# Side-chain replacements in a minibinder against a DUF4364 family protein

The site on this DUF4364 family protein poses a mixed chemical problem. Aliphatic and aromatic side chains lie alongside exposed backbone and several acidic residues, so a binder has to cover nonpolar surface without stranding polar groups away from water. The binder reviewed here is a helical minibinder of 85 residues.

Target sequence: MEQEEIVLCGSSAYTKKFYLNPLFNGLPEGIKEDLNILCVLYTEDIGGTLQLIFDKKGTLNFRTECEDGDFFYDEIGSVLKIKQMQREKTELFESLEMYYRVFFLGEEFTEDKED

Starting binder sequence: QPHLTKAERRERRRLRLFHIYNIRLAAEEGEADEAALARLAELEAEDAESEVEFTEEELEEIKEAAERVMRLFFRIYARYRARLQ

Here is the predicted structure of the unmutated complex.
């Protein structure tokens, strides 16, 4: 099976580390810092691991996992936190999807109704 | 790779130029860290080896398109930052 997903970034409560895919090193520093913060806060609050992944259509998806037997993993909190992040950070994630589609997939930029 | 059409080679260079202009604009805004500048240097070196030629008008159009995307990107990001408060 071809691998068409590209990981943007992630974090792990088990290693206590954040990861940014070097392909995205050209992103503005403030955005890379915000990605670091949101991922680390998720794993500190919920546990387990979090990855933000672009699919082949350029949609940003959240992938969460936990180790077997992790009694501290908050499975219900995970679902609620992901929904909260998607709601509260819509503009950030939409801008990242636009960035990926234009700069990596080569899609034409169509102007929105922005002023 | 050796079978790329002229159009495909031009599109590849155009995308590389988009990345270059994007990082340069981020640097002008104080948003380019060392990793971003290292990435810029890599892209500039690759671009210097390109055999694809663009006219000055085409280069300006590419630059303007990249700037439009980045202005929208920063505007959307600014709204997000305002909501963090």
């Amino acid at each position: 099976m071809e691998q068409e997903e590209i990981v943007l970034c992630g974090s792990s409560a088990y290693t206590k580390k954040f990861y940014l895919n070097p392909l995205f090193n050209g992103l503005p520093e403030g955005i890379k810092e915000d990605l670091n913060i949101l991922c680390v806060l998720y794993t500190e609050d919920i546990g387990g691991t979090l990855q933000l992944i672009f699919d082949k259509k350029g949609t940003l998806n959240f992938r969460t996992e936990c180790e077997d037997g992790d009694f501290f993993y908050d499975e219900i909190g995970s679902v609620l936190k992901i929904k909260q992040m998607q709601r509260e950070k819509t503009e950030l994630f939409e801008s990242l999807e636009m960035y990926y589609r234009v700069f990596f997939l080569g899609e034409e930029f169509t102007e929105d109704k922005e002023d | 790779q050796p079978h790329l059409t002229k159009a495909e080679r031009r599109e590849r260079r155009r995308l590389r130029l988009f990345h270059i202009y994007n990082i340069r604009l981020a640097a002008e805004e104080g948003e380019a860290d060392e990793a971003a500048l290292a990435r810029l240097a890599e892209l500039e070196a690759e671009d210097a080896e390109s055999e694809v030629e663009f006219t000055e008008e085409e280069l300006e159009e590419i630059k303007e398109a990249a700037e439009r995307v980045m202005r929208l990107f920063f505007r959307i990001y600014a709204r997000y930052r305002a909501r963090l408060q």

All structures and outcomes here are model predictions, untested by experiment. Each candidate is made from, and compared with, the parent sequence, meaning the best design up to that point.

## 1. Y80->R

With Y80->R, the binder is predicted to bind more tightly than the parent sequence. The tyrosine, on binder helix 3, lies against target D34, K89 and L92 and hydrogen-bonds to K89. Arginine exchanges these contacts for a salt bridge to D34, which suggests that a flexible polar partner suits this carboxylate better than an aromatic ring does. Other contacts shift too: binder Y77, for example, loses its hydrogen bond to target D34. The replacement is carried forward.

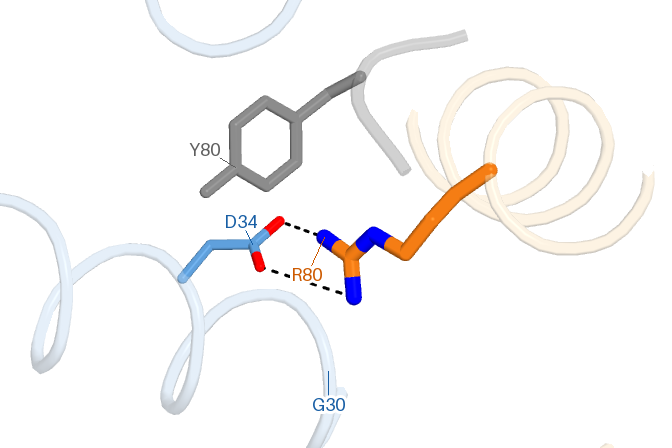
Y80->R near target G30 and D34, with the old binder laid onto the new pose, the old side chain in gray, the new one in orange and target residues in blue. In every panel, a dashed line is a polar contact in that particular model; a bond that most other predictions lack is treated as absent in the text.

## 2. Y77->V

When Y77->V goes into the binder, predicted affinity rises sharply. On helix 3, the tyrosine touches target P28, G30 and I31, whereas valine keeps only I31. Meanwhile binder M70 gains contact with target Y99 and F103. A compact side chain may let the helix settle better against the target, outweighing the local contacts it gives up. V77 joins the parent sequence.

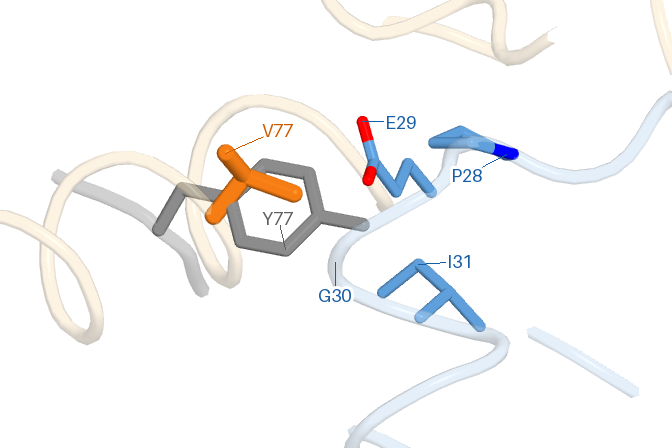
Y77->V beside target P28, E29, G30 and I31.

## 3. F74->W

In the modelled complex, F74->W is an affinity-neutral change. This helix 3 phenylalanine only grazes target P28, and the larger indole rests against it. Binder M70 loses contact with target Y99, however, so gains and losses may cancel. The parent sequence keeps F74.

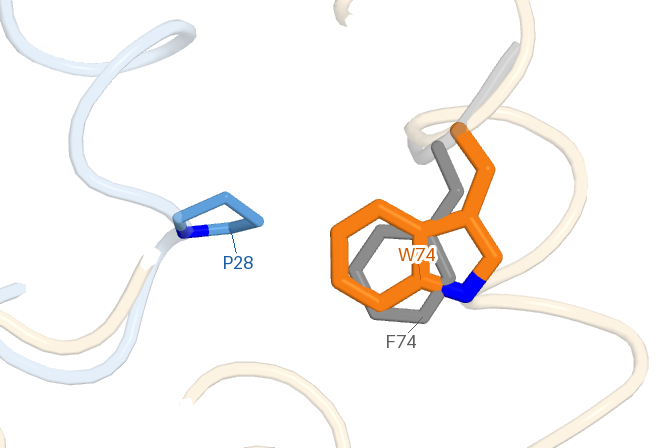
F74->W beside target P28.

## 4. F73->A

F73->A greatly weakens predicted affinity for the target. The phenylalanine reaches from helix 3 into a pocket lined by target L27, P28, I31, S95, L96 and Y99. Alanine scarcely reaches I31 and S95. The likely cost is the loss of buried nonpolar surface, since a methyl group cannot fill the space of a ring. F73 stays.

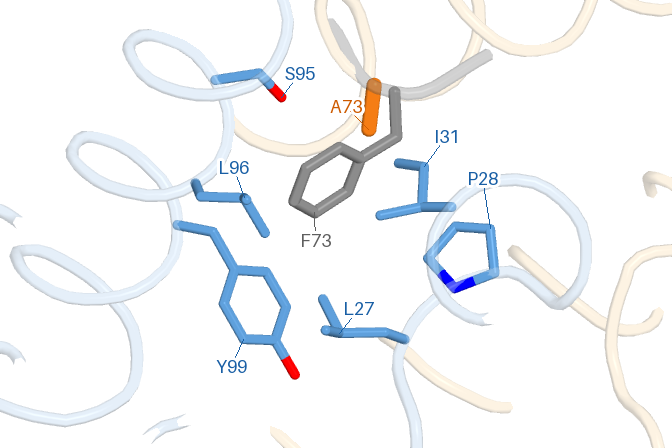
F73->A among target L27, P28, I31, S95, L96 and Y99.

## 5. R80->Y

As far as predicted binding goes, R80->Y is detrimental. In the current parent sequence, arginine forms salt bridges with target E33 and D34. The restored tyrosine loses them and merely brushes target I37. This agrees with the first candidate: the acidic patch appears poorly served by an aromatic ring. R80 is retained.

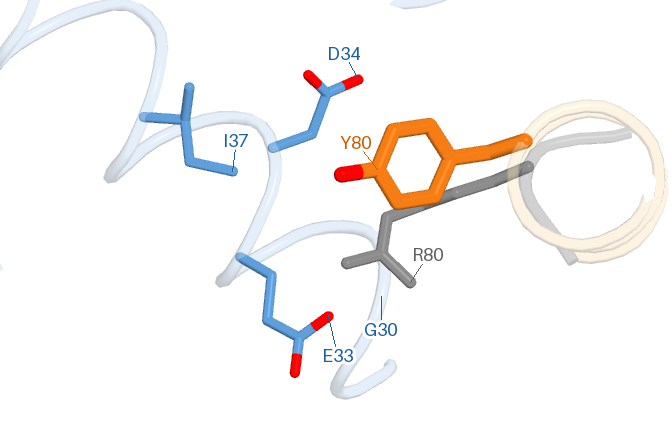
R80->Y near target G30, E33, D34 and I37.

## 6. N22->G

The N22->G candidate is predicted to outperform the parent sequence. The asparagine, on helix 1, hydrogen-bonds to target Y99 and the backbone of G26, and lies against Y99 and F103. Glycine retains only a faint touch on F103, but binder V69, F74 and V77 gain contacts with target M98, P28 and G30, respectively. Removing the side chain may let helix 3 sit closer, and the hydrogen bonds may not repay the cost of stripping water from the amide. G22 is carried forward.

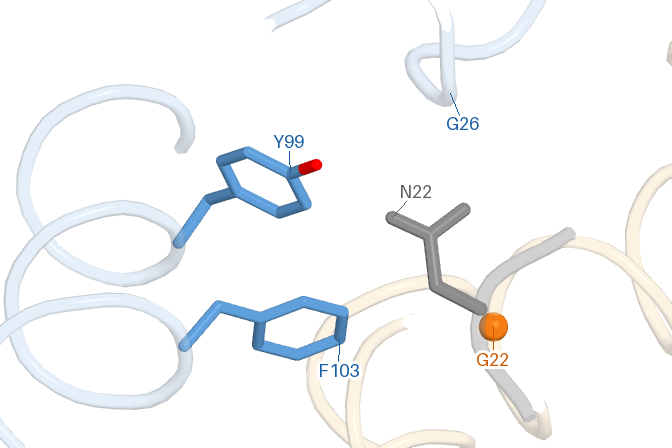
N22->G near target G26, Y99 and F103.

## 7. A35->T

With A35->T, expected binding is on par with the parent sequence. Both residues touch target N25 from helix 2, and threonine adds a hydrogen bond to target K32. That bond plausibly gains little because water serves a lysine about as well. A35 stays.

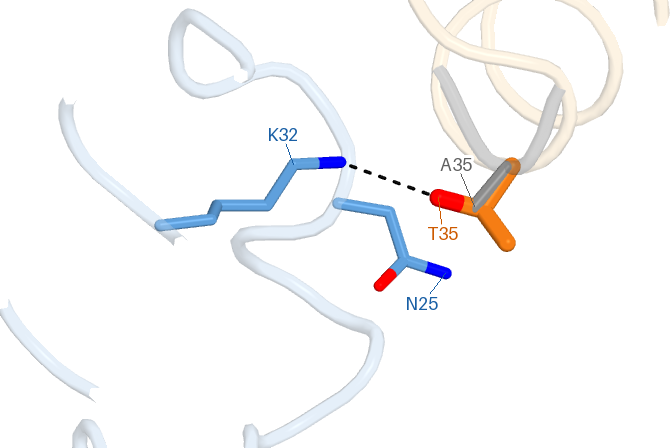
A35->T beside target N25 and K32.

## 8. E11->Q

When E11->Q goes into the binder, predicted affinity holds. Glutamate and glutamine both only skim target L105 and G106 from helix 1, so the charge seems to have little to act on. A new contact between binder L15 and target F104 brings no evident benefit, and E11 remains.

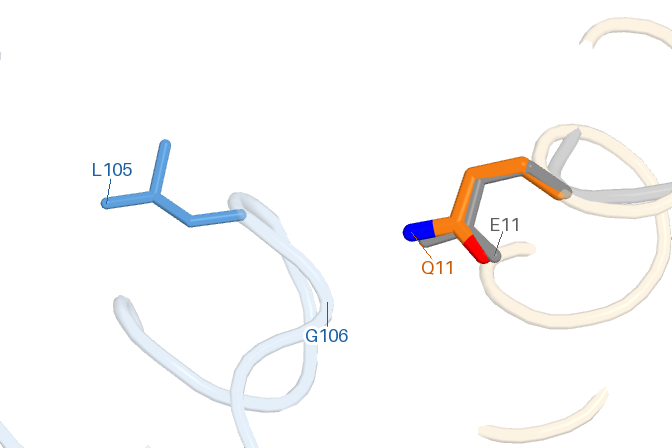
E11->Q near target L105 and G106.

## 9. F18->L

For the binder in the modelled complex, F18->L is affinity-neutral. Leucine preserves the contacts that this helix 1 phenylalanine makes with target V102 and F103, although binder F74 slips off target P28. Nonpolar bulk appears sufficient here, with or without a ring. The parent sequence is unchanged.

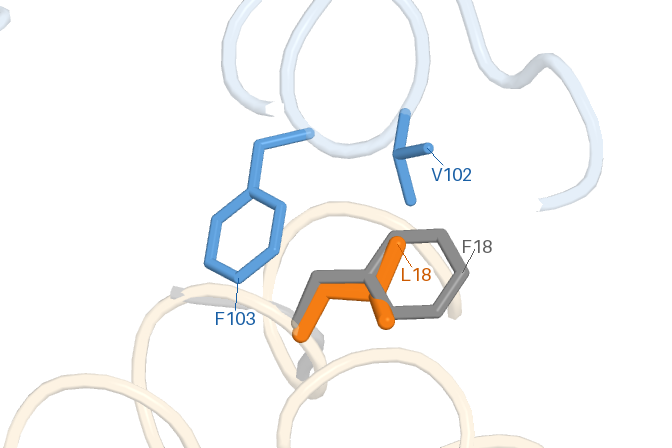
F18->L beside target V102 and F103.

## 10. H19->V

H19->V leaves predicted affinity about where it is. The histidine, on helix 1, lies against target F103 and F104 and hydrogen-bonds to the F103 backbone. Valine keeps the packing without that bond, and binder R14 also loses its bond to the backbone of target G106. Neither bond appears essential. H19 stays.

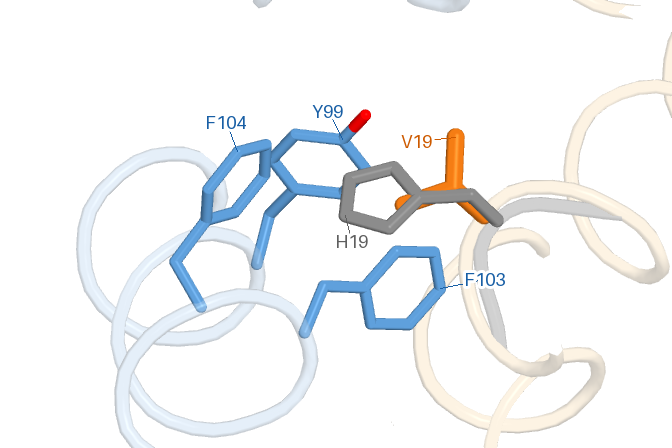
H19->V near target Y99, F103 and F104.

## 11. V69->D

For predicted binding, V69->D is strongly detrimental. From helix 3, valine nestles among target M98, Y99, V102, F103 and F109, while aspartate retains only V102 and F109. A carboxylate in this nonpolar patch probably sheds water without finding a compensating partner. The disturbance extends to the binder's loop, where E31 loses contact with target P28 and a hydrogen bond to the E29 backbone. V69 is retained.

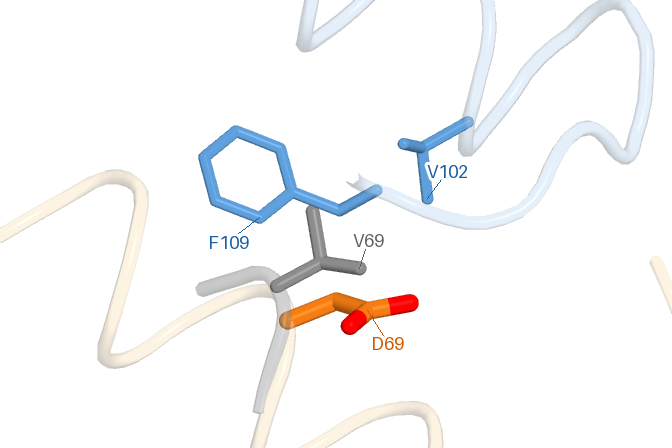
V69->D near target V102 and F109, with the old binder laid onto the new pose.

## 12. R80->N

The R80->N candidate is predicted to match the parent sequence. Salt bridges to target E33 and D34 give way to a hydrogen bond with D34. Read alongside the tyrosine results, this suggests that a polar interaction with D34 matters more than a positive charge as such. R80 remains.

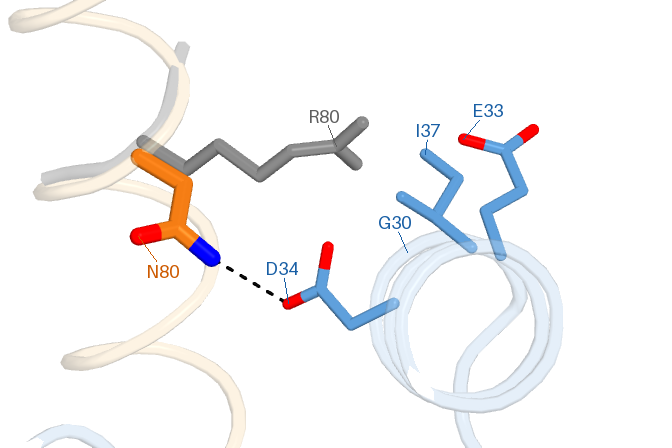
R80->N near target G30, E33, D34 and I37.

## 13. R79->N

With R79->N, the binder is expected to bind about as tightly as the parent sequence. The helix 3 arginine forms a salt bridge with target E91, whereas asparagine makes no lasting contact. Ion pairs open to solvent often contribute little, which may be the case here. R79 stays.

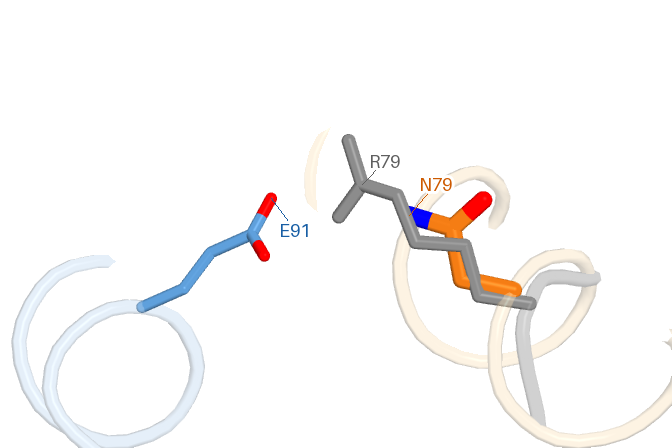
R79->N near target E91.

## 14. R75->Y

When R75->Y goes into helix 3, computed affinity holds steady. Arginine has no consistent target partner, and tyrosine comes to rest against target E91. Elsewhere, binder R68 gains a salt bridge to target E111, while binder R83 approaches the like charge of target K89. These effects may be small or offsetting, and the replacement is not kept.

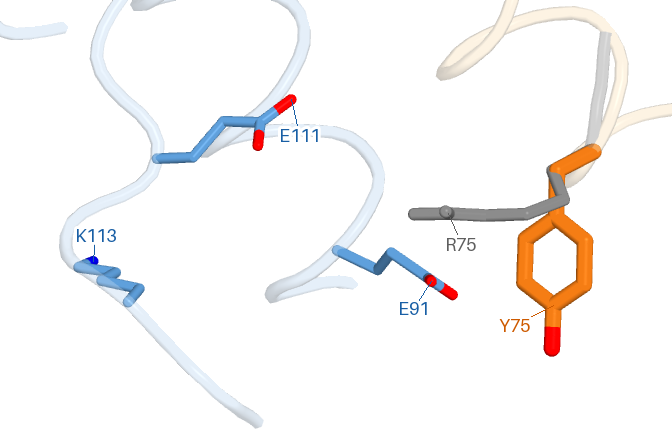
R75->Y near target E91, E111 and K113.

## 15. R81->N

In the modelled complex, R81->N is an affinity-neutral replacement. Neither side chain engages the target consistently from this helix 3 position, which probably explains the indifference. The parent sequence keeps R81.

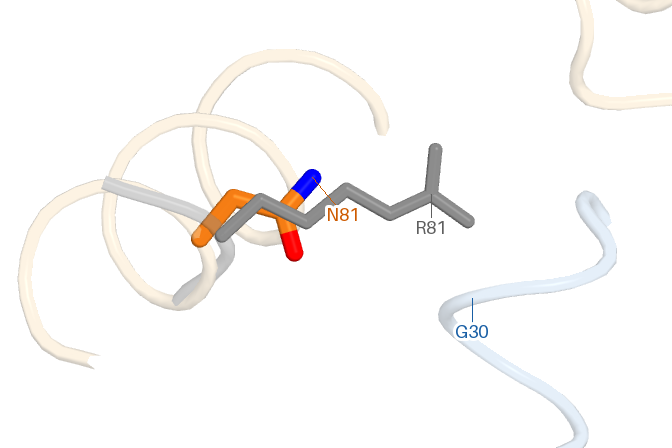
R81->N with target G30.

## 16. I23->T

I23->T leaves predicted affinity essentially unchanged. The helix 1 isoleucine rests on target G26, which the smaller threonine hardly reaches. This loop contact appears to carry little weight. I23 remains.

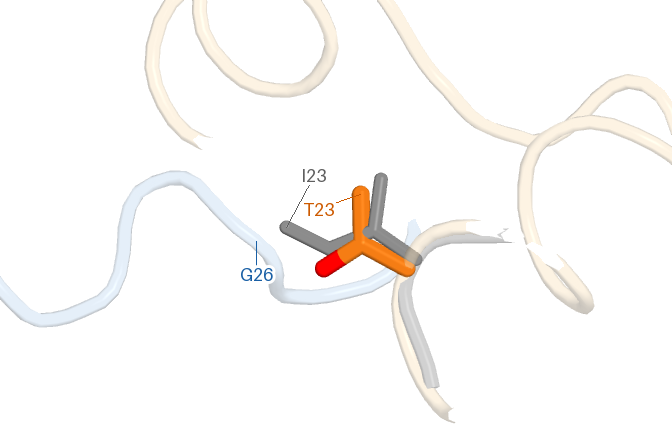
I23->T near target G26.

## 17. V69->I

As far as predicted binding goes, V69->I is neutral. Isoleucine meets the same target residues as valine: M98, Y99, V102, F103 and F109. Set against the aspartate result, this suggests that the patch needs nonpolar character and tolerates an extra carbon without rewarding it. V69 stays.

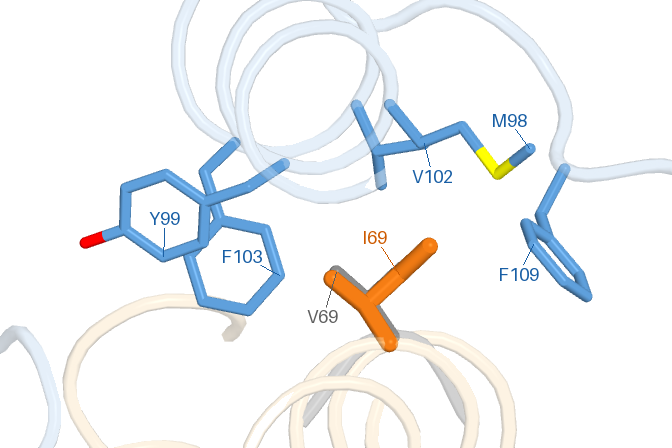
V69->I among target M98, Y99, V102, F103 and F109.

## 18. E11->H

The E11->H candidate is predicted to rank level with the parent sequence. Like glutamate, histidine only grazes target L105 and G106, and binder L15 gains contact with target F104, as it does with glutamine. The position seems too peripheral to discriminate among these side chains, and E11 is kept.

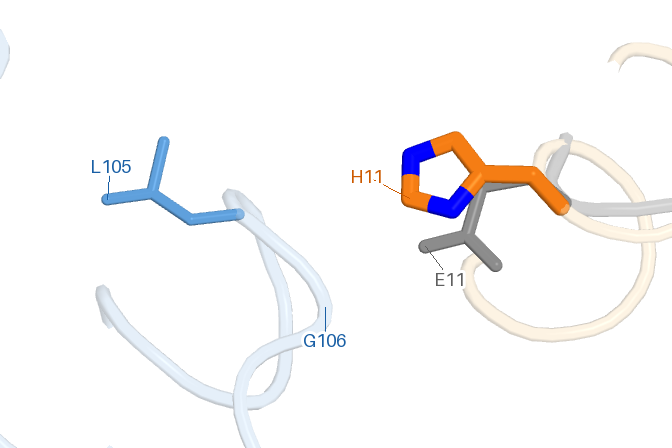
E11->H near target L105 and G106.

## The best design and what the target wants

The best design is N22->G/Y77->V/Y80->R. It is predicted to bind far better than the starting sequence, and its interface is modelled with confidence.

Final binder sequence: QPHLTKAERRERRRLRLFHIYGIRLAAEEGEADEAALARLAELEAEDAESEVEFTEEELEEIKEAAERVMRLFFRIVARRRARLQ

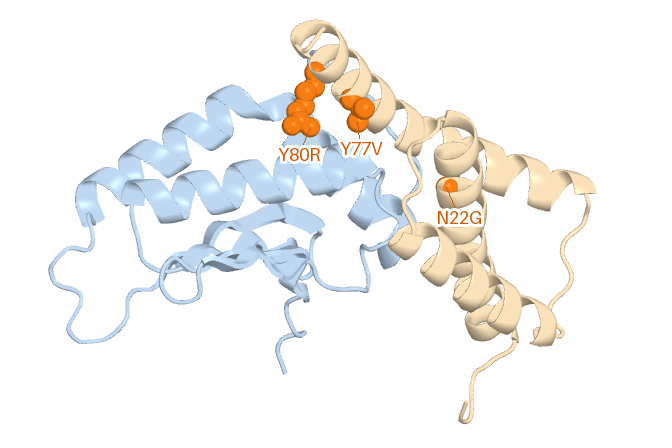
The final complex, with the target in pale blue, the binder in pale orange and the side chains that differ from the start (N22->G/Y77->V/Y80->R) as orange spheres.

The predictions favor a nonpolar core on binder helix 3. Position 73 needs a large hydrophobic side chain, here phenylalanine, for the pocket around target I31 and Y99. Position 69 takes valine or isoleucine against the patch around target V102 and F103. Alanine at 73 and aspartate at 69 are the clearest choices to avoid.

Beside that core, the predictions favor small residues, with valine preferred to tyrosine at binder position 77 and glycine to asparagine at 22. Binder position 80 does best with a polar partner for target D34, either arginine or asparagine, and worse with tyrosine. Binder positions 18 and 19 accept aliphatic residues that preserve their packing around target F103. Adding or removing a peripheral hydrogen bond or salt bridge makes little predicted difference, so the priority is to fill the nonpolar sites and avoid crowding their edges.